# A nanobody against a DUF4440 domain protein

The target is a DUF4440 domain-containing protein from Paracoccaceae, and the sequence used here may represent just one domain.

Target sequence: MTPEDLPKLYASAFGKGDAETVGTWLAPDADVVTLTGGLAEGAEEARSLMRSEFAGIFAGAKLVSGKGRLRPLGPGATILTQRYVVAGARDETGAELPRIGCQLTAMLVATREGWRVVNWALVAV

The site consists mostly of loops, with some strand residues, and is largely nonpolar. The binder is a nanobody, numbered sequentially along its chain rather than by an antibody scheme.

Starting nanobody: QVQLVETGGGLVQPGGSLRLSCTASGFTFSLKVMTWYRQAPGKQRELVAVINISGSDTNYTDSVRGRFTISRDNTKNMVYLQMNSLKPEDTAVYYCNVIFGGSWGQGTQVTVSS

Predicted complex (target, then binder):
């Protein structure tokens, strides 16, 4: 995973409900806010939260990619800002919600083992 | 703590109009997608309308499309529902909420009867 490829890889993993693949991108101590406002401290909590959301509200849902941008902070750190539209999310009664615009903001650092996400926030816009 | 206060309900004849208001506090209102739901007696709460953070994009359930208009004023932390051409089947308690929100206000009763 690289910062340039993350937007496409996430859209693919989201459509498959693949929380485990997304979890491999997270640093062990990553901070995560999901689209529902769920908070996770660390990669283990984040995987569990994403797994439950993919099994529920986002089951069968897709991300449609919009505008994205990388902002380098230095030779081994960058901020990703990526617009998505969520299609097919469901409310608490199981009824399909309309399409929802959202934005991913992620902070990535380069490590010996590759790029890792240290902060992840996905919010409805 | 999230607080949602719905007002503007009442008794109206078929074909009439009402405007509902929702005052929101306990969160950064301008950063939240807002919704209206309704619940008729003996039924589950159902989505009515959705508005994005800027107010530029709205969506509606089919039964109200073309009759209801959701809007927002981010300077006042308010979301509105303009309801025109009201029908008896619109009778319900109406609730505003943040998208995916788990906290509900008391709602405001809308009754449409001749």
């Amino acid at each position: 995973m690289t910062p340039e490829d993350l937007p496409k890889l996430y859209a693919s993993a989201f459509g498959k409900g693949d929380a485990e693949t997304v979890g491999t991108w997270l640093a062990p101590d990553a901070d995560v806010v999901t689209l529902t406002g769920g908070l996770a401290e660390g990669a283990e909590e984040a995987r569990s939260l994403m797994r439950s959301e993919f099994a529920g509200i986002f089951a069968g849902a897709k991300l449609v990619s919009g505008k994205g941008r990388l902002r380098p902070l230095g030779p081994g750190a960058t901020i990703l800002t990526q617009r998505y539209v969520v299609a097919g999310a469901r409310d608490e009664t199981g009824a399909e919600l309309p399409r929802i615009g959202c934005q991913l903001t992620a902070m990535l650092v380069a490590t010996r083992e590759g790029w890792r996400v240290v902060n992840w926030a996905l919010v409805a816009v | 703590q999230v607080q949602l206060v719905e007002t503007g309900g009442g008794l109206v004849q078929p074909g009439g109009s009402l405007r509902l208001s929702c005052t929101a506090s306990g969160f950064t209102f301008s950063l939240k997608v807002m919704t209206w739901y309704r619940q008729a007696p003996g039924k589950q709460r159902e989505l009515v309308a959705v508005i994005n953070i800027s107010g530029s994009d709205t969506n509606y359930t089919d039964s109200v499309r073309g009759r209801f208009t959701i809007s927002r004023d981010n300077t006042k932390n308010m979301v509105y529902l303009q309801m025109n051409s009201l029908k008896p089947e619109d009778t319900a308690v109406y609730y505003c909420n943040v998208i995916f929100g788990g906290s509900w206000g008391q709602g405001t009763q809308v009754t449409v009867s001749s």

At the outset, the binder's CDR3 lies against target L35, T36, I57, L97 and I100. CDR1 and CDR2 cover target P98, A124 and V125. From the framework, binder L47 also meets target P98, and Y37 hydrogen-bonds to target D91.

All structures and binding effects described here are computed, and none is measured. Each step edits the template, meaning the best design so far, and is compared with it.

## Step 1: F100Y

F100Y, in CDR3, comes out far behind in the prediction. The binder's phenylalanine rests against target L35, T36, I57, L97 and I100, whereas the tyrosine variant has no reliable placement. The added hydroxyl may be costly to bury among these mostly nonpolar side chains. The template keeps F100.

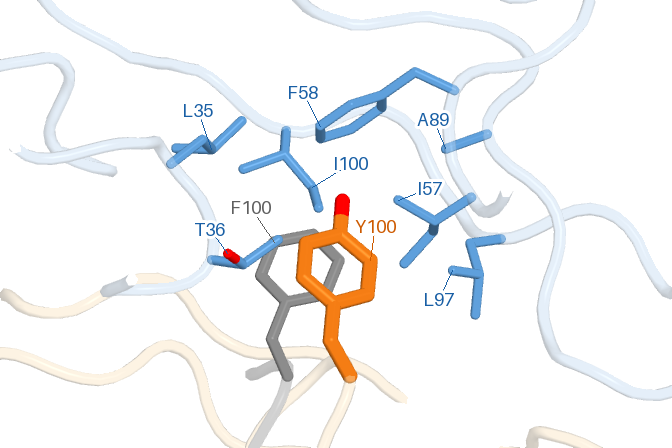
F100Y near target L35, T36, I57, L97 and I100, with the old side chain gray, the new one orange and target residues blue. Here and below, any dashes link polar atoms that lie close in one sampled model; a bond that most other predictions lack is treated as absent in the text.

## Step 2: V33L

With V33L in CDR1, the design falls far behind in the prediction. Binder V33 sits against target A124 and V125, and leucine leaves the binding mode uncertain. Both side chains are hydrophobic, so valine's compact shape probably matters. V33 stays.

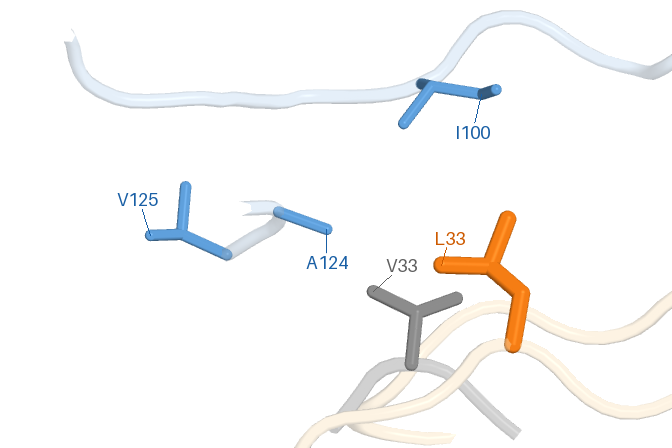
V33L beside target I100, A124 and V125.

## Step 3: V33I, N59E and F100L

V33I in CDR1, N59E in CDR2 and F100L in CDR3 together come out far behind in the prediction. They add bulk beside target A124 and V125, place a charge by target P98, and remove the aromatic ring near target L35 and I57. No dependable complex emerges, and any of these edits could be responsible. None is kept.

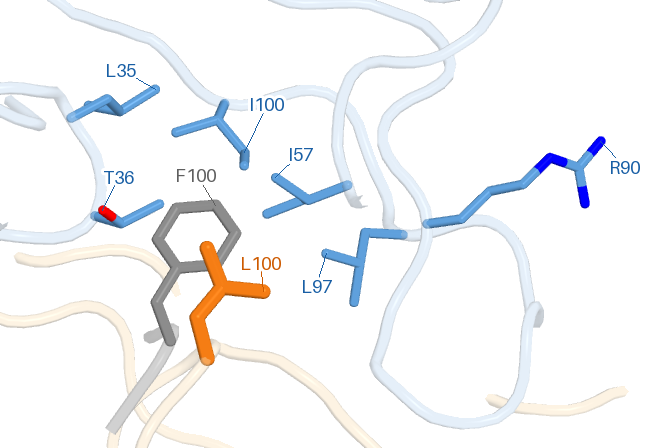
F100L among target L35, T36, I57, L97 and I100.

## Step 4: I53G

The prediction puts I53G, in CDR2, far behind. The binder's isoleucine leans on target V125, while the glycine variant cannot be positioned with confidence. Glycine removes the nonpolar side chain and loosens the backbone, and either change could weaken the fit. The template is unchanged.

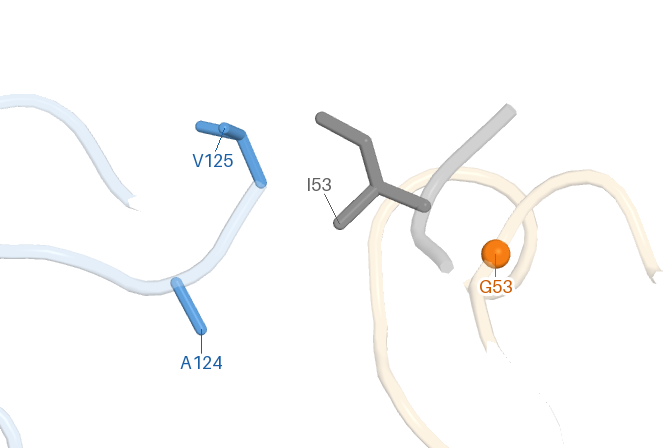
I53G next to target A124 and V125.

## Step 5: I99Y

I99Y, in CDR3, ends up far behind in the prediction. Binder I99 nestles against target L97 and I100, but with tyrosine no clear arrangement is found. A long ring with a polar tip may be hard to accommodate between these aliphatic neighbours. Isoleucine remains.

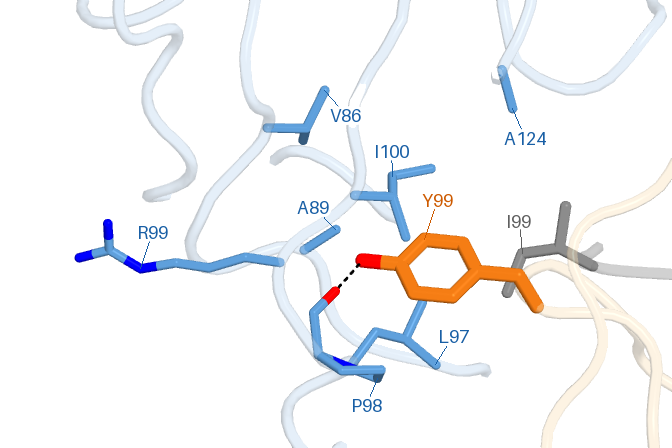
I99Y with target V86, L97, P98, I100 and A124.

## Step 6: L31H, I53E and F100I

Combining L31H in CDR1, I53E in CDR2 and F100I in CDR3 leaves the design far behind in the prediction. Binder L31 only grazes target A124, whereas I53 meets target V125 and F100 covers the patch around target L35. The variant's placement is unresolved. A charge beside valine and a lost aromatic ring are plausible costs, though neither is isolated. All three edits are dropped.

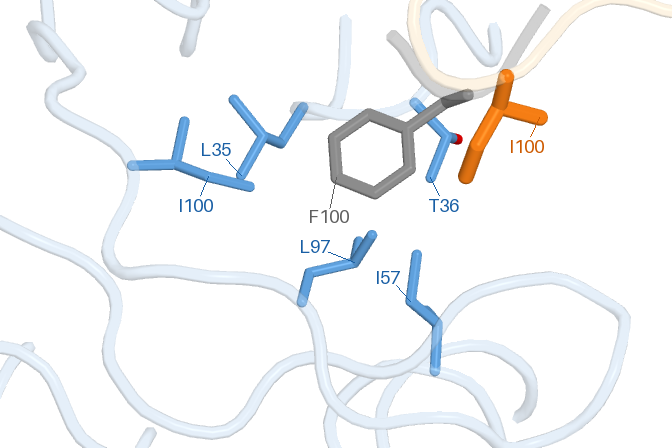
F100I, overlaid on the template's pose, near target L35, T36, I57, L97 and I100.

## Step 7: I53T, N59K and F100P

I53T and N59K in CDR2, with F100P in CDR3, finish far behind in the prediction. Threonine brings a hydroxyl toward target V125, and lysine a charge toward target P98. Proline restricts the CDR3 backbone and cannot match phenylalanine's reach toward target L35 and I57. With no trustworthy complex, these effects cannot be separated. The template stands.

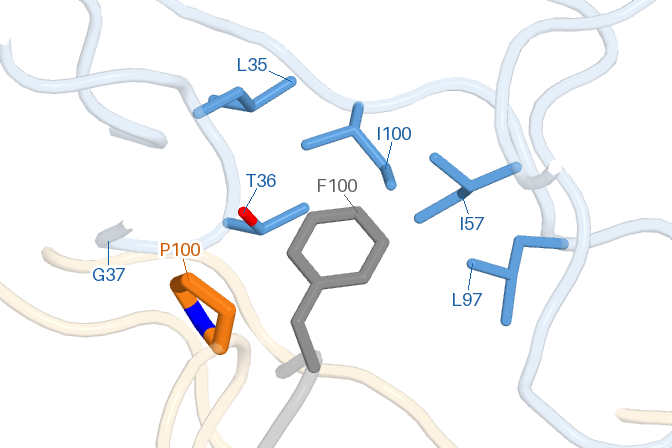
F100P, overlaid on the template's pose, near target L35, T36, I57 and L97.

## Step 8: N59P

N59P, in CDR2, comes out ahead in the prediction. Asparagine and proline both contact target P98, but the edit replaces a polar amide with a nonpolar ring, which may suit the target's own proline better. It may also stiffen the binder's backbone. The gain comes even though binder F100 loses touch with target I100. P59 enters the template.

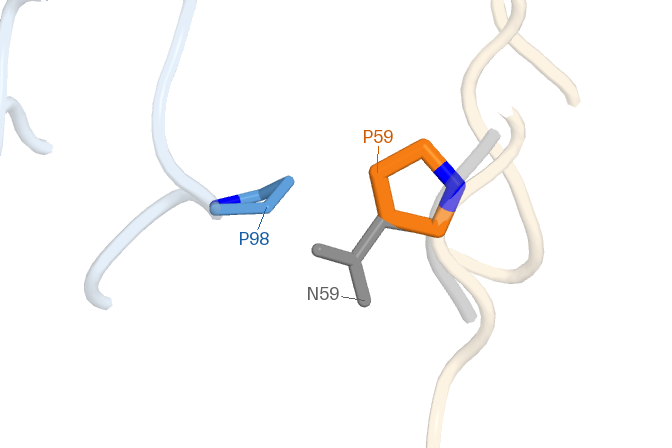
N59P against target P98.

## Step 9: V33K

V33K, in CDR1, lands far behind in the prediction. Valine's contacts with target A124 and V125 give way to an uncertain binding mode. Lysine is long and charged, and neither neighbour can offset that charge. As with leucine, the result suggests a space suited to a small nonpolar residue. V33 is retained.

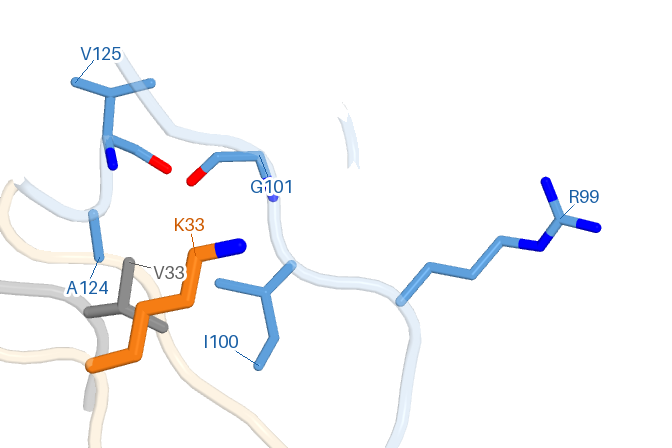
V33K near target R99, I100, A124 and V125.

## Step 10: V50I and F100M

The pair V50I in CDR2 and F100M in CDR3 comes out far behind in the prediction. Binder V50 touches target P98, and F100 touches target L35, T36, I57 and L97. The edits preserve hydrophobicity, yet the variant has no well-defined position. Crowding at 50 or the exchange of a flat ring for a flexible chain at 100 could explain this. Neither edit is adopted.

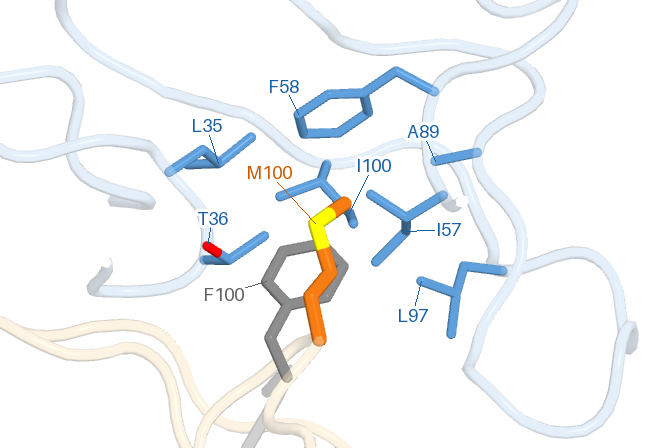
F100M among target L35, T36, I57, F58 and L97.

## Step 11: I53V, D57Y and F100W

I53V and D57Y in CDR2, joined by F100W in CDR3, move the design ahead in the prediction. The shorter V53 still reaches target V125. Binder D57 has no consistent partner, whereas Y57 hydrogen-bonds to the backbone of target R99.

Binder W100 keeps the contacts with target L35, T36, I57 and L97, adds target F58, and hydrogen-bonds to the backbone of target R90. Tryptophan offers a broad nonpolar face and a ring NH, a pairing that seems to suit this patch. The credit belongs to the edits as a group, and all three are carried forward.

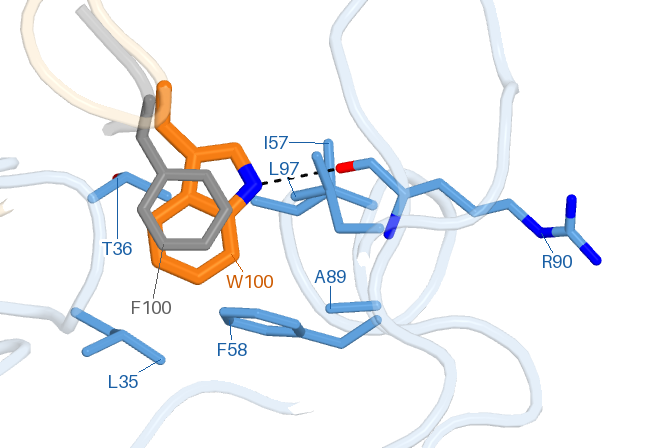
F100W with target L35, T36, I57, F58, R90 and L97.

## Step 12: L31F, Y57I and I99M

In the prediction, L31F in CDR1, Y57I in CDR2 and I99M in CDR3 come out far behind. Isoleucine's side chain cannot reproduce tyrosine's hydrogen bond to target R99. Methionine replaces a branched residue against target L97 and I100, and phenylalanine enlarges one that only skims target A124. No convincing complex forms, so the cause stays open. The edits are discarded.

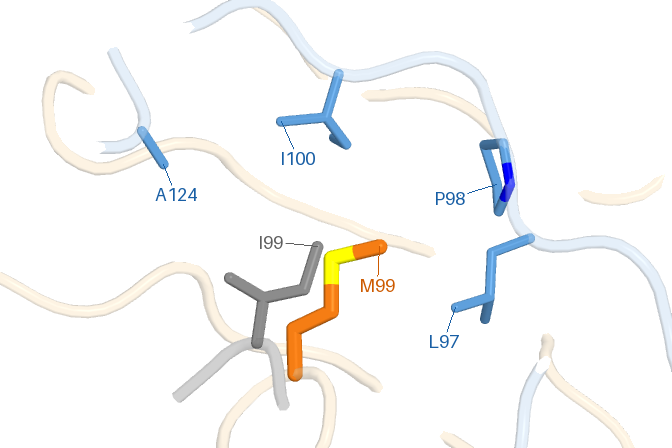
I99M beside target L97, P98, I100 and A124.

## Step 13: N52E and Y57H

Two CDR2 edits, N52E and Y57H, put the design far behind in the prediction. Binder E52 presses against target V125, which asparagine only brushes, and binder W100 gains target A89. However, H57 makes no lasting contact, and the hydrogen bond to the backbone of target R99 disappears. That loss, or a carboxylate beside a nonpolar residue, may outweigh the added packing. The template keeps N52 and Y57.

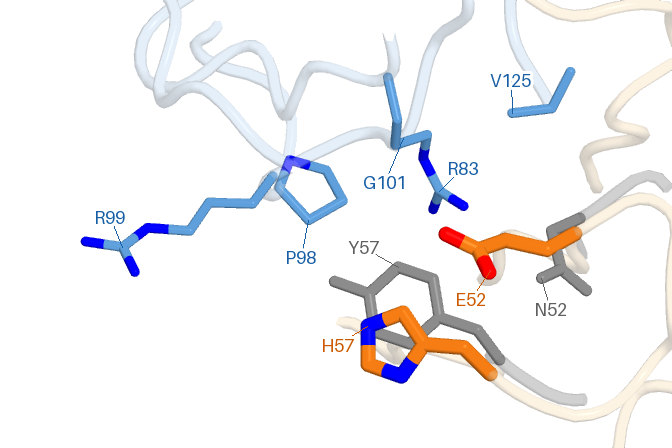
N52E and Y57H near target R83, P98, R99 and V125.

## Step 14: L31E

L31E, in CDR1, comes out far behind in the prediction. The variant cannot be placed reliably, although the original leucine makes only glancing contact with target A124. The contacts do not explain so large an effect. Leucine stays in the template.

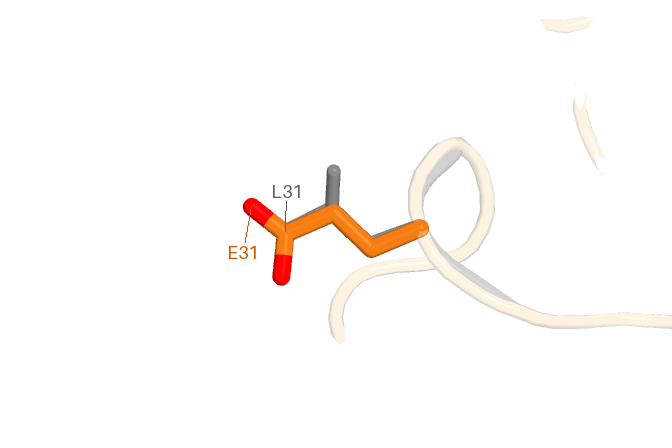
L31E overlaid on the template's pose, with no target residue close enough to draw.

## Step 15: L31E and G102T

L31E in CDR1, paired with G102T in CDR3, comes out ahead in the prediction. Binder E31 grazes target A124 much as leucine does, and neither glycine nor threonine at 102 engages the target consistently.

This variant differs from that of step 14 only by G102T, so threonine makes the difference when E31 is present. It might restrain CDR3, but the contacts offer no explanation, and G102T is not tested alone. Both edits join the template.

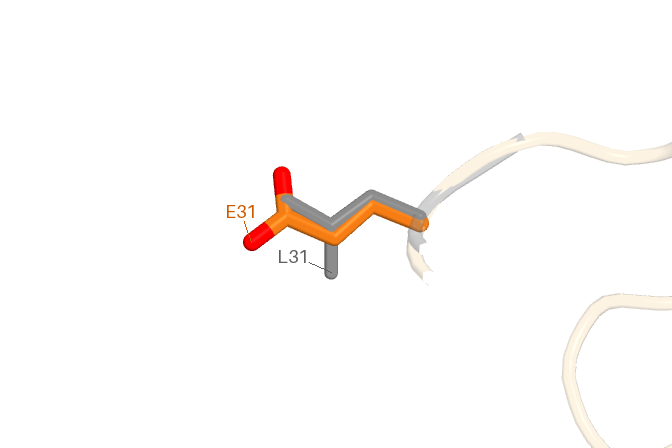
L31E, with no target residue near enough to be shown.

## Step 16: V53I, Y57D and W100F

V53I and Y57D in CDR2, with W100F in CDR3, fall far behind in the prediction. These edits reverse step 11. Binder I53 still meets target V125, and F100 covers target L35, T36, I57, F58 and L97, just as tryptophan does.

What disappears is the hydrogen bonding to the backbone at target R90 and R99, along with binder I99's contact with target I100. Since most packing survives, those bonds probably matter, though their separate contributions are unknown. V53, Y57 and W100 remain.

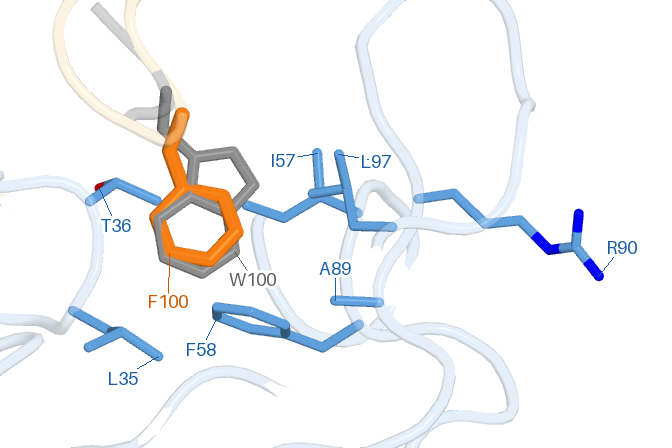
W100F with target L35, T36, I57, F58, R90 and L97.

## Step 17: V33D, Y57L and I99T

The set of V33D in CDR1, Y57L in CDR2 and I99T in CDR3 trails far behind in the prediction. Aspartate puts a charge by target A124 and V125, leucine gives up the hydrogen bond to target R99, and threonine offers less nonpolar surface to target I100. Each could contribute to the uncertain placement that results. None is carried forward.

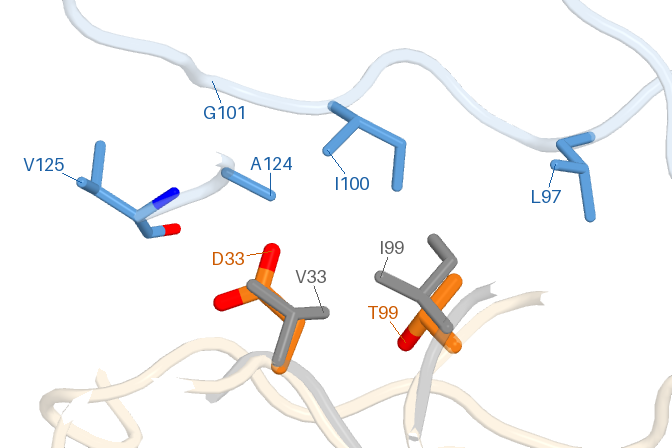
V33D and I99T, overlaid on the template's pose, near target L97, I100, A124 and V125.

## Step 18: V33T, Y57V and P59Y

V33T in CDR1, with Y57V and P59Y in CDR2, comes out far behind in the prediction. Threonine resembles valine in shape but brings polarity to target A124 and V125. Valine at 57 lacks the hydroxyl to reach target R99, and tyrosine at 59 replaces the compact ring against target P98. The binding mode is unresolved, and no single edit can be blamed. The template is unchanged.

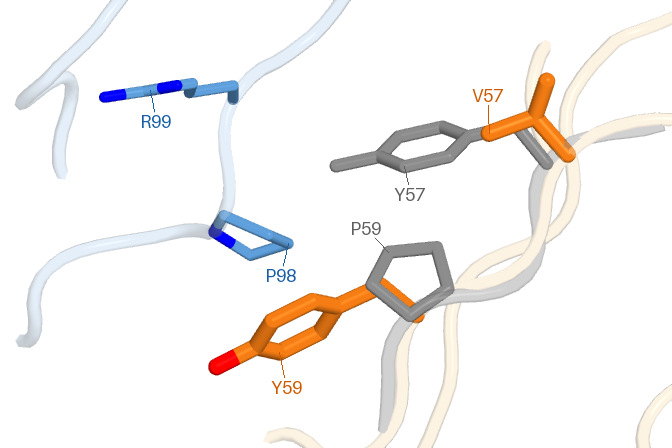
Y57V and P59Y, overlaid on the template's pose, beside target P98 and R99.

## The final design

The best design is the template from step 15, which comes out far ahead of the starting nanobody in the prediction. It carries L31E, I53V, D57Y, N59P, F100W and G102T, and its interface is modelled with confidence.

Final nanobody: QVQLVETGGGLVQPGGSLRLSCTASGFTFSEKVMTWYRQAPGKQRELVAVINVSGSYTPYTDSVRGRFTISRDNTKNMVYLQMNSLKPEDTAVYYCNVIWGTSWGQGTQVTVSS

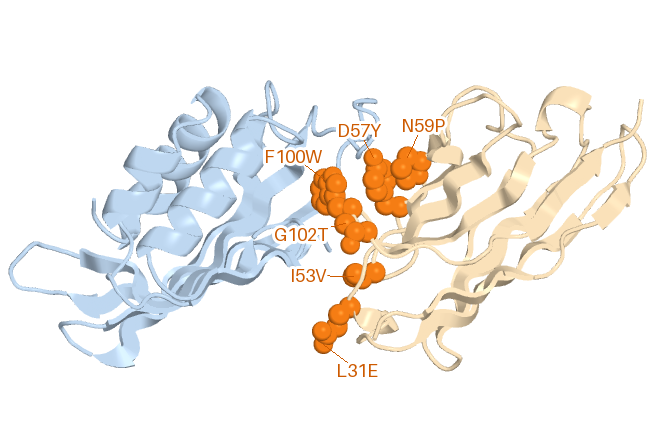
The final complex, with the target pale blue, the binder pale orange and side chains that differ from the start as orange spheres.

## What this target wants from a binder

The predictions favor closely fitted nonpolar packing, supported by hydrogen bonds to the target's backbone. At binder position 100, they favor tryptophan, which covers target L35, T36, I57, F58 and L97 and bonds to R90. At binder position 57, they favor tyrosine, which bonds to target R99. These preferences emerge together, alongside V53.

Elsewhere, compact nonpolar side chains carry the modelled interface. Binder V33 meets target A124 and V125, binder V53 meets target V125, and binder I99 meets target I100. Binder L47, V50 and P59 gather around target P98. The framework supplies polar partners, with binder Y37 hydrogen-bonding to target D91 and R45 forming a salt bridge with target E92, though neither is edited.

The predictions argue against longer or charged residues at binder position 33, glycine at 53, and tyrosine at 99 or 100. Every variant that gives up Y57 or puts a nonaromatic residue at 100 also falls behind, always in company with other edits. Finally, binder E31 is favored only alongside T102, so even positions with little target contact need to be judged in combination.